Scientist: An isoleucine on the target lies beneath both CDR2 and CDR3 of this nanobody, just where a loop runs into a strand. The target is a DUF5666 domain-containing protein from Chromatiaceae, and both chains are numbered sequentially, without an antibody scheme.

The target sequence is MHAKPFLVLLLGLMPALAWGAPDLVLELDQTQRLIPSNVRYERLGNSVLISGKMVKPVEGRGRILGHAHVQVLTIDGQILAAIEVPLTNFQPSAKSPQRADFATRIDPLPVGARVIRVRYDASGRTGDAGDPP

The starting nanobody is QVQLQESGGGLVQAGGSLRLSCAASGSNVSSYTMGWYRQAPGKEREFVAGIISDGSTSYADSVKGRFTISRDNDTVYLQMNSLKPEDTAVYYCAAARQMIFFRLPRGAYWGQGTQVTVSS

Here is the predicted structure of the unmutated complex.
């Protein structure tokens, strides 16, 4: 049995300098009535898709309508973008935690973006009780 | 529908101060992100300052330390101190649910603009 001739070789092409885009840091604000959960992002060319859920951590009866608030920041905390994202696919049930979905596309992702901050925002059109359907 | 009305522009000497106001009316205006943009003759409209619904702010590098954006319910203010001739422009108020501050926002409501002229 012979070893394969190996060398394929060769072409001694030196690796080019490569810069990867830096990963974005997700900051999830857990101080509001709904808690961001399963938040993720996916880069698509020069844009980013952000998706996740808003989950009520304590069972309750009041309807809580509102928005996901998505911010894009530099590492130094400068806000580059702000987006109010509607909540969808509400699961109102007396026997399970309420939750809703959100998704948005930031197009383009601003230069210098390093942080995506996500929070529930109840300050929508109808005030403290949330938006009516 | 959101309607925006700027006021407070005018002629001022270099080193002086001016305060712009943007009165916003319409449904749910308090949930909008608000910003000031400016356009000098022959130039593209550019971001100046922005304020989001939670009171957080952002500024263009050219105005940091001299300009202050603030908000009182449906009115947004721009305090402009240490004005320079380079600050001469028409200043526009904008409101949107989505704002990428260092670019012109898509789907924004715009005011008519107020002229600021800084003489040397």
């Amino acid at each position: 049995m012979h070893a394969k001739p190996f060398l394929v070789l060769l072409l001694g092409l030196m690796p080019a300098l490569a810069w990867g885009a830096p990963d974005l840091v997700l900051e999830l604000d857990q101080t509001q009535r709904l808690i961001p959960s399963n938040v993720r992002y996916e880069r698509l060319g020069n844009s980013v898709l952000i998706s996740g859920k808003m989950v009520k951590p304590v069972e309750g009866r009041g309807r809580i309508l509102g928005h996901a608030h998505v911010q894009v920041l530099t590492i130094d905390g400068q806000i580059l973008a702000a987006i109010e994202v509607p909540l969808t696919n509400f699961q109102p049930s007396a026997k399970s935690p309420q939750r809703a979905d959100f998704a948005t596309r930031i197009d383009p992702l601003p230069v210098g973006a390093r942080v995506i901050r996500v929070r529930y925002d109840a300050s929508g059109r109808t005030g403290d009780a949330g938006d009516p359907p | 529908q959101v309607q925006l009305q700027e006021s407070g522009g005018g002629l001022v000497q270099a080193g002086g101060s001016l305060r712009l106001s943007c009165a916003a009316s319409g449904s749910n205006v308090s949930s909008y992100t608000m910003g000031w943009y400016r356009q000098a003759p022959g130039k593209e409209r550019e971001f100046v300052a922005g304020i989001i619904s939670d009171g957080s702010t952002s500024y263009a590098d050219s105005v940091k330390g001299r300009f202050t954006i603030s908000r009182d319910n449906d009115t947004v203010y721009l305090q402009m101190n240490s004005l320079k001739p380079e600050d001469t422009a028409v200043y526009y108020c904008a409101a949107a649910r989505q704002m990428i501050f260092f670019r012109l926002p898509r789907g924004a409501y715009w005011g008519q603009g107020t002229q600021v002229t800084v003489s040397s």

How do they meet?

Colleague: That isoleucine is I79. The binder's CDR3 runs along the strand that follows, pairing its backbone with the target's L80, A82 and E84, while D54 in CDR2 forms a salt bridge with the target's R119. All structures and outcomes here are computed, and none is measured. Each variant is compared with the parent sequence, meaning the best design so far.

Scientist: Would a variant with T33I, Q98M and R106K bind better or worse than the starting sequence?

Colleague: Better, by prediction, so it becomes the parent sequence. In CDR1, T33 only grazes the target's A82, whereas I33 rests against A82, I83 and E84. In CDR3, M98 covers the target's I83 as glutamine did, and position 106 makes no lasting contact either way. The binder's S53 gains hydrogen bonds to the target's E84 and D121, while S58 and Y59 lose their hold on I79 and Q78. More nonpolar surface against the strand plausibly helps, but no single change can take the credit.

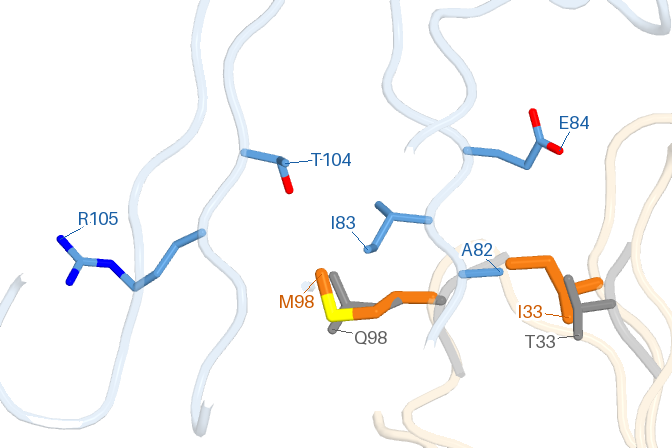
Q98M and T33I beside the target's A82, I83 and E84, with old side chains gray, new ones orange and target residues blue. These views use one predicted model apiece and draw its polar contacts as dashes; the description keeps to bonds found in a majority of the models.

Scientist: What is the expected outcome of I52T?

Colleague: Likely improved binding, and the change is kept. This CDR2 isoleucine touches the target's H69, Q71 and A82, while threonine keeps only H69. The binder's F101 also trades contact with A82 for L80. A smaller, more polar side chain may sit more comfortably by the histidine and glutamine, despite touching less.

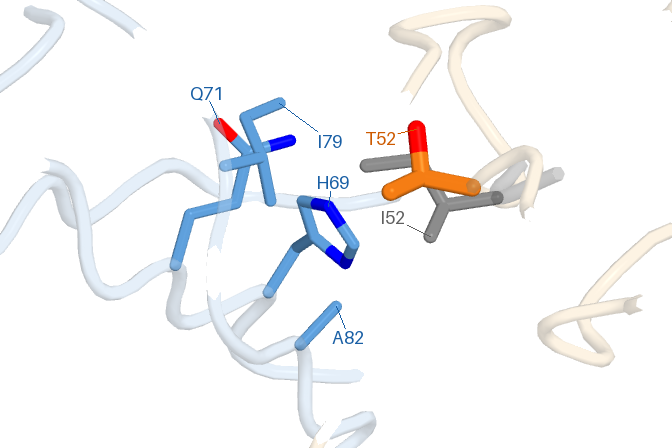
I52T among the target's H69, Q71, I79 and A82.

Scientist: What does N28G do to affinity?

Colleague: It leaves predicted affinity about where it is, so the parent sequence stays. The CDR1 asparagine leans on the target's G124, and glycine just brushes R125. The binder's S30 gains a hydrogen bond to the G124 backbone, and S56 one to Q71, which may offset the loss.

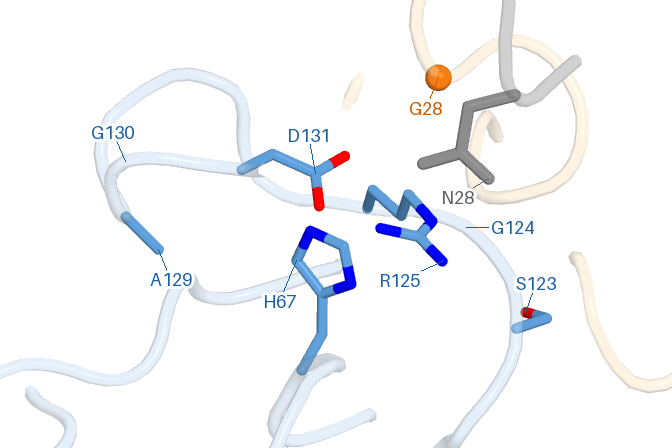
N28G near the target's S123, G124 and R125.

Scientist: How do I33E, T52N and D54N together compare with the parent sequence?

Colleague: They probably underperform it by a wide margin, and are dropped. No reliable bound arrangement emerges, so I can only reason from the parent sequence. I33E puts a charge where the binder covers the target's A82 and I83, T52N alters the contact with H69, and D54N removes the charge that pairs with R119. Any of these could be responsible.

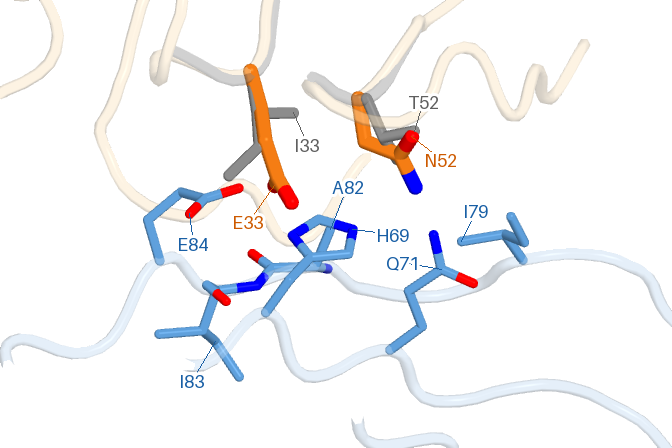
I33E and T52N laid onto the earlier design's pose, near the target's H69, A82 and I83.

Scientist: Do S31I, Y32E and S53M give better affinity?

Colleague: No, predicted affinity is far poorer, and they are discarded. The model cannot place this variant with confidence. In the parent sequence, S31 lies against the target's S123, Y32 has no stable partner, and S53 hydrogen-bonds to the target's E84 and D121. Methionine cannot replace that hydroxyl, which is one possible cause among the three changes.

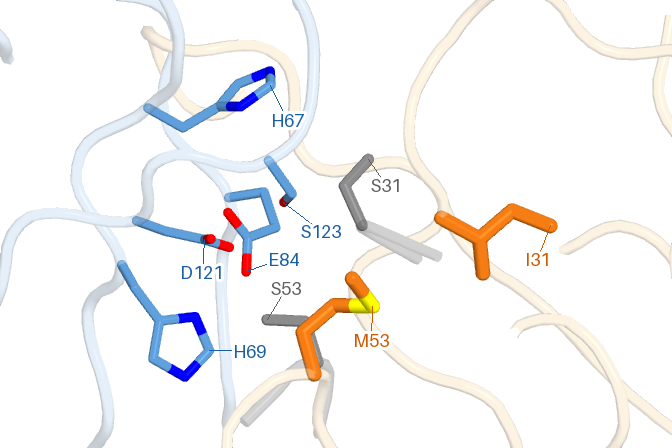
S53M and S31I laid onto the earlier design's pose, near the target's E84, D121 and S123.

Scientist: Does R103E compromise recognition of the target?

Colleague: No, modelled recognition is essentially unaffected, and R103 stays. This CDR3 arginine rests on the target's P108, which glutamate scarcely reaches. Since reversing the charge matters so little, the contact is probably peripheral.

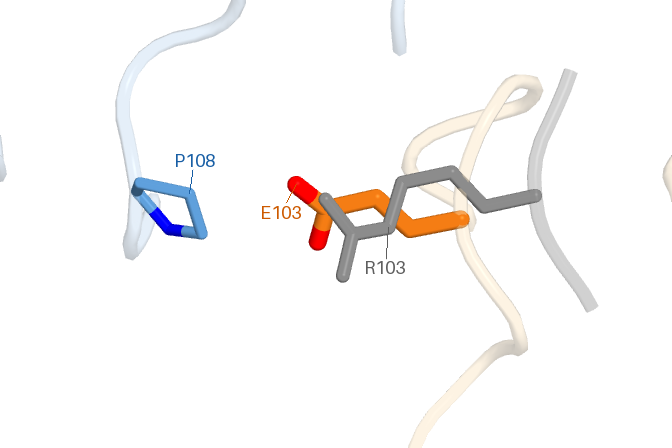
R103E beside the target's P108.

Scientist: Would the L104I variant bind better or worse?

Colleague: Neither; it is predicted to be about the same and is not kept. Neither side chain at this CDR3 position holds on to the target. Hydrogen bonds appear elsewhere, from the binder's N28 to the R125 backbone and from S56 to Q71, without evident benefit.

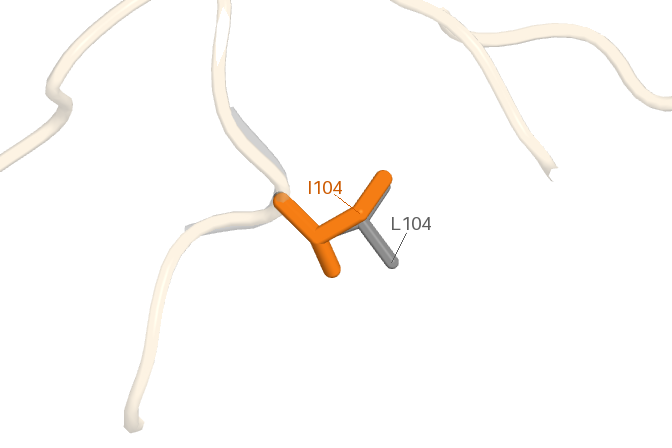
L104I, with no target residue close enough to be drawn.

Scientist: What should I expect from S30T, T57N and R97L?

Colleague: Likely impaired binding, so the parent sequence stands. The binder's position 30 still only skims the target's S123, now with G124, and position 57 still skims I79. L97 keeps the arginine's backbone pairing with the target's E84. These nearly unchanged contacts do not explain the decline.

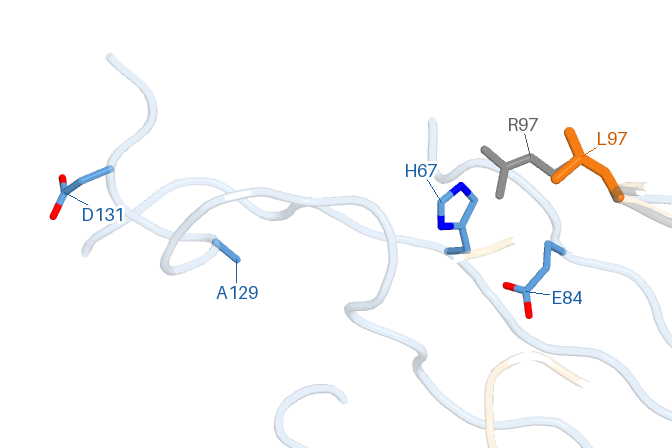
R97L near the target's H67, E84 and D131.

Scientist: What do S27K, M98D and F102Y do to affinity?

Colleague: They sharply reduce it in the prediction, and are left behind. The binder's position 27 stays clear of the target, and Y102 keeps the phenylalanine's contact with L80 while adding a hydrogen bond to Q78. D98 still lies on the target's I83, but a carboxylate is a poor partner for a hydrocarbon side chain. CDR1 also loses contacts with the target's I83, S123 and G124. I suspect M98D, though this variant does not isolate it.

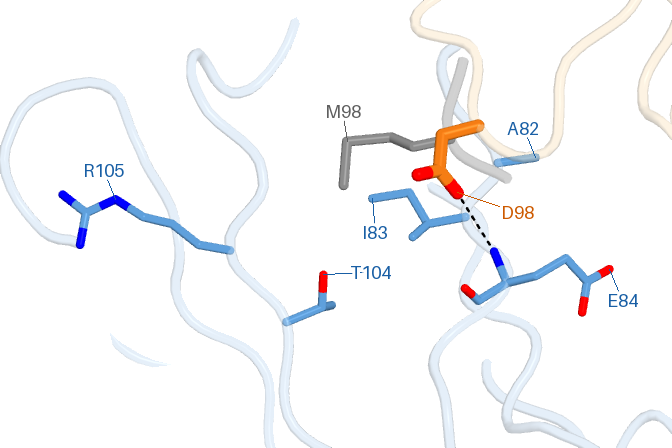
M98D beside the target's I83, T104 and R105.

Scientist: How does a variant with S30T, S53K and S56L measure up?

Colleague: It probably matches the parent sequence, which remains in place. K53 replaces serine's hydrogen bonds with a salt bridge to the target's D121, a hydrogen bond to S123 and packing against H69 and E84. L56 lies on I79 as serine did, and T30 remains marginal. Meanwhile the binder's S31 and F102 lose their contacts, and T52 shifts from H69 to I79 and A82, so gains and losses may cancel.

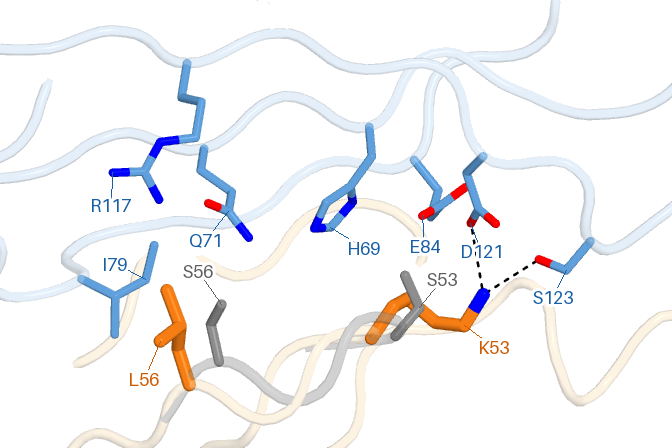
S53K and S56L near the target's H69, I79, E84 and D121.

Scientist: Does F102Y alone give better affinity?

Colleague: No, predicted affinity is about equal, and it is not adopted. Tyrosine stays on the target's L80 and adds the hydrogen bond to Q78, perhaps gaining no more than it gives up with water. This makes it an unlikely cause of the earlier drop with S27K and M98D.

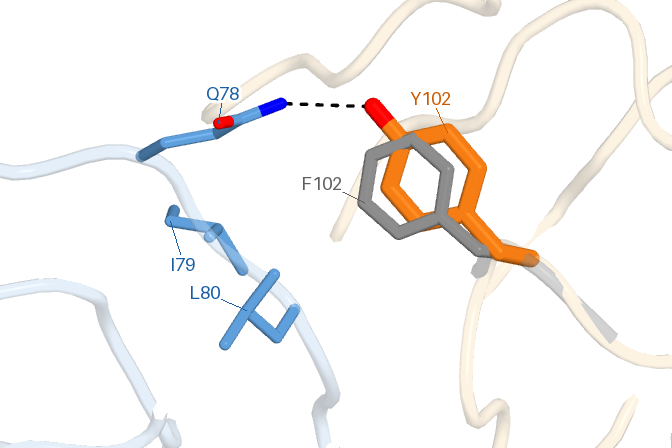
F102Y beside the target's Q78, I79 and L80.

Scientist: Does M98N compromise recognition?

Colleague: Yes, modelled recognition suffers, so methionine stays. Asparagine still touches the target's I83 and adds hydrogen bonds to the backbone of E84 and P133, while the binder's R97 gains a salt bridge to E84. Yet CDR1 loses the same contacts as in the variant containing M98D. The new polar bonds apparently cannot make up for losing methionine's nonpolar packing.

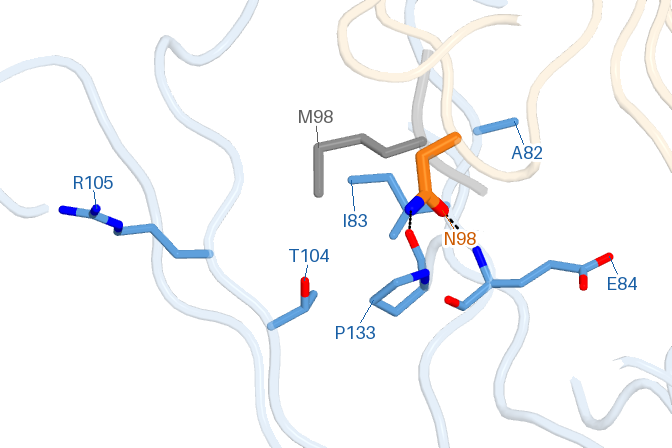
M98N near the target's I83, E84 and P133.

Scientist: Would T52S, M98F and F101W together bind better or worse?

Colleague: Far worse, by prediction, and none is kept. There is no trustworthy bound structure to inspect. T52S trims a side chain that touches the target's H69, while the other changes put bulkier groups where the binder meets I83, I79 and L80. Crowding along the strand is plausible but unproven.

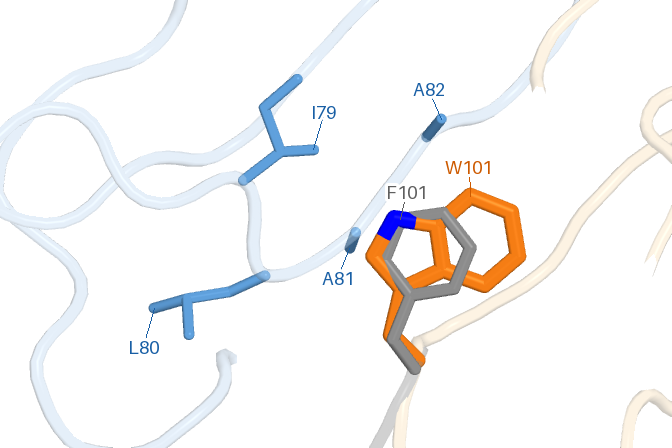
F101W near the target's I79, L80, A81 and A82.

Scientist: What is the expected outcome of S31G, T52Y and D54K?

Colleague: Binding is likely much impaired, so the parent sequence holds. The model finds no convincing placement. S31G removes the side chain touching the target's S123, and T52Y brings a large ring to H69. D54K replaces the partner of the target's Q71 and R119 with a positive charge that could repel the arginine. Their effects cannot be separated.

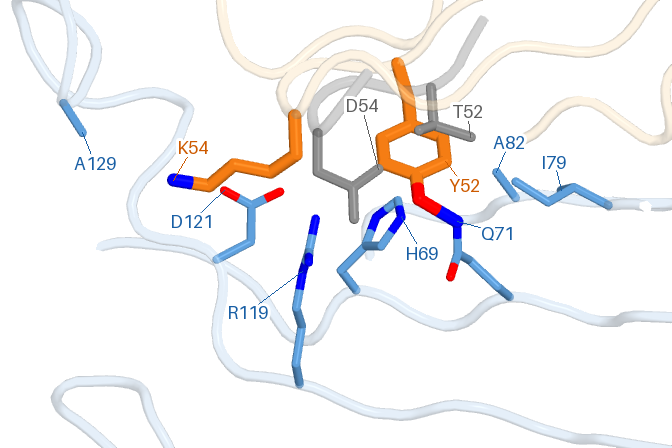
T52Y and D54K near the target's H69, Q71 and R119.

Scientist: What does F102G do to affinity?

Colleague: It raises predicted affinity, and this variant becomes the parent sequence. The binder's phenylalanine lies on the target's L80, whereas glycine makes no persistent contact, so the contacts do not account for the gain. With tyrosine neutral here, a ring may simply be unnecessary, and glycine may let CDR3 turn more easily.

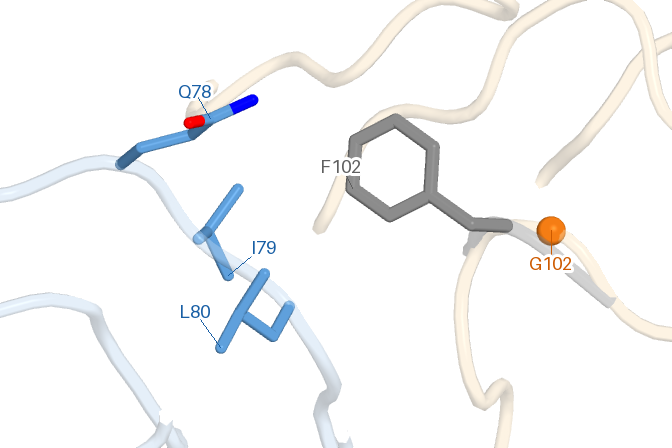
F102G beside the target's Q78, I79 and L80.

Scientist: How does R97W compare with the parent sequence?

Colleague: It probably matches it, and arginine stays. Tryptophan preserves the backbone pairing with the target's E84 and adds packing against H67 and E84, while the binder's S31 gains hydrogen bonds to the backbone of S123 and G124. Position 97 seems to contribute mainly through its backbone, although the decline of the variant containing R97L leaves open whether every side chain would do.

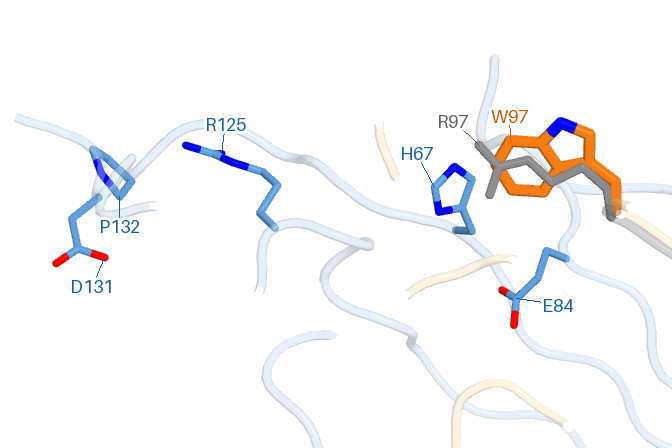
R97W near the target's H67, E84 and R125.

Scientist: Does F101L give better affinity?

Colleague: No, computed affinity is far poorer, and phenylalanine is retained. The binder's F101 spreads across the target's I79, L80 and A81. Leucine keeps the backbone hydrogen bond and packing with L80 but loses the flanking residues, and a new salt bridge from the binder's R97 to D128 does not rescue it. The broad, flat ring appears to cover this patch in a way leucine cannot.

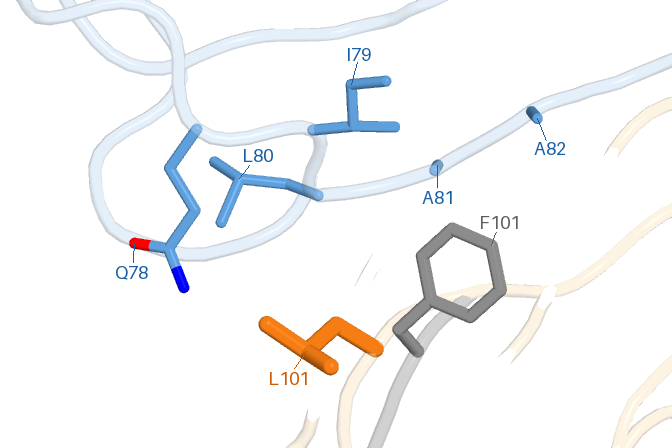
F101L beside the target's I79, L80 and A81.

Scientist: Do T52H, M98D and R103F compromise recognition?

Colleague: Yes, severely in the prediction, and they are set aside. No dependable complex emerges. T52H enlarges a side chain now resting on the target's A82, M98D again brings charge to I83, and R103F alters the contact with P108. The result with M98N makes position 98 a suspect, without clearing the others.

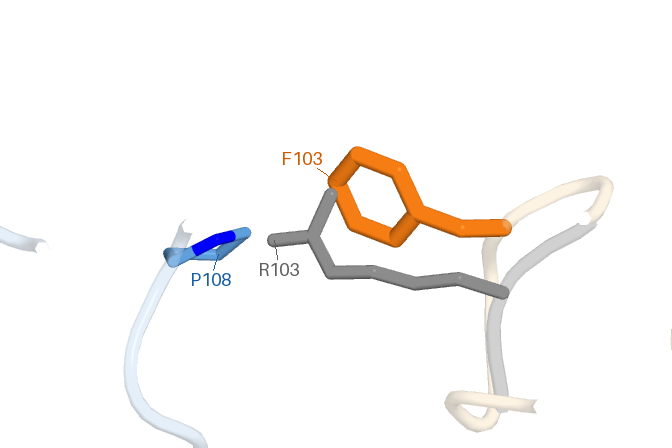
R103F laid onto the earlier design's pose, beside the target's P108.

Scientist: Which design is best overall?

Colleague: The one carrying T33I, I52T, Q98M, F102G and R106K. It is predicted to bind far better than the starting nanobody, with a confidently modelled interface.

Its sequence is QVQLQESGGGLVQAGGSLRLSCAASGSNVSSYIMGWYRQAPGKEREFVAGITSDGSTSYADSVKGRFTISRDNDTVYLQMNSLKPEDTAVYYCAAARMMIFGRLPKGAYWGQGTQVTVSS

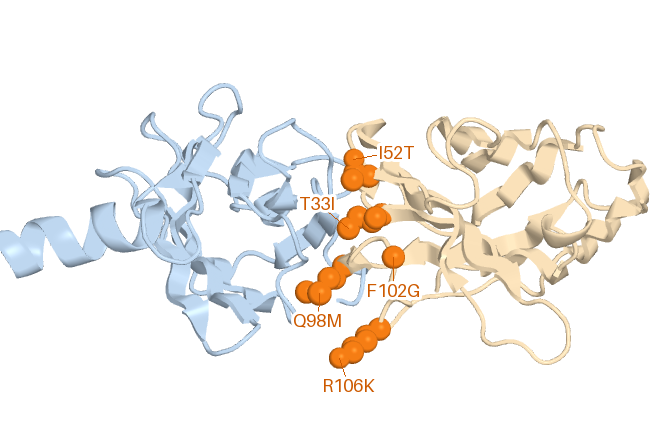
The whole final complex, with the target pale blue, the binder pale orange and side chains that differ from the start as orange spheres.

Scientist: So what does this target want from a binder?

Colleague: The predictions favor a CDR3 laid along the target's strand, with the backbones of binder residues 97, 99 and 101 bonded to E84, A82 and L80. Nonpolar side chains cover that stretch: F101 over the target's I79 to A81, I100 against A81, P108 and P110, M98 on I83, and I33 on A82 and I83. The cases for phenylalanine at 101 and methionine at 98 are clearest, since single changes test them.

In CDR2 they favor a small threonine at 52, with S53 and D54 hydrogen-bonding to the target's E84 and Q71, though changes at 53 and 54 come only in combinations. Glycine is preferred to a ring at binder position 102, while 28, 103 and 104 tolerate the changes tried.

They argue against leucine at 101 and against asparagine or aspartate at 98. Less certainly, they discourage charge at 33, large rings at 52 and loss of the acid at 54. Extra hydrogen bonds and salt bridges often bring no predicted gain, so preserving the nonpolar cover of the strand comes first.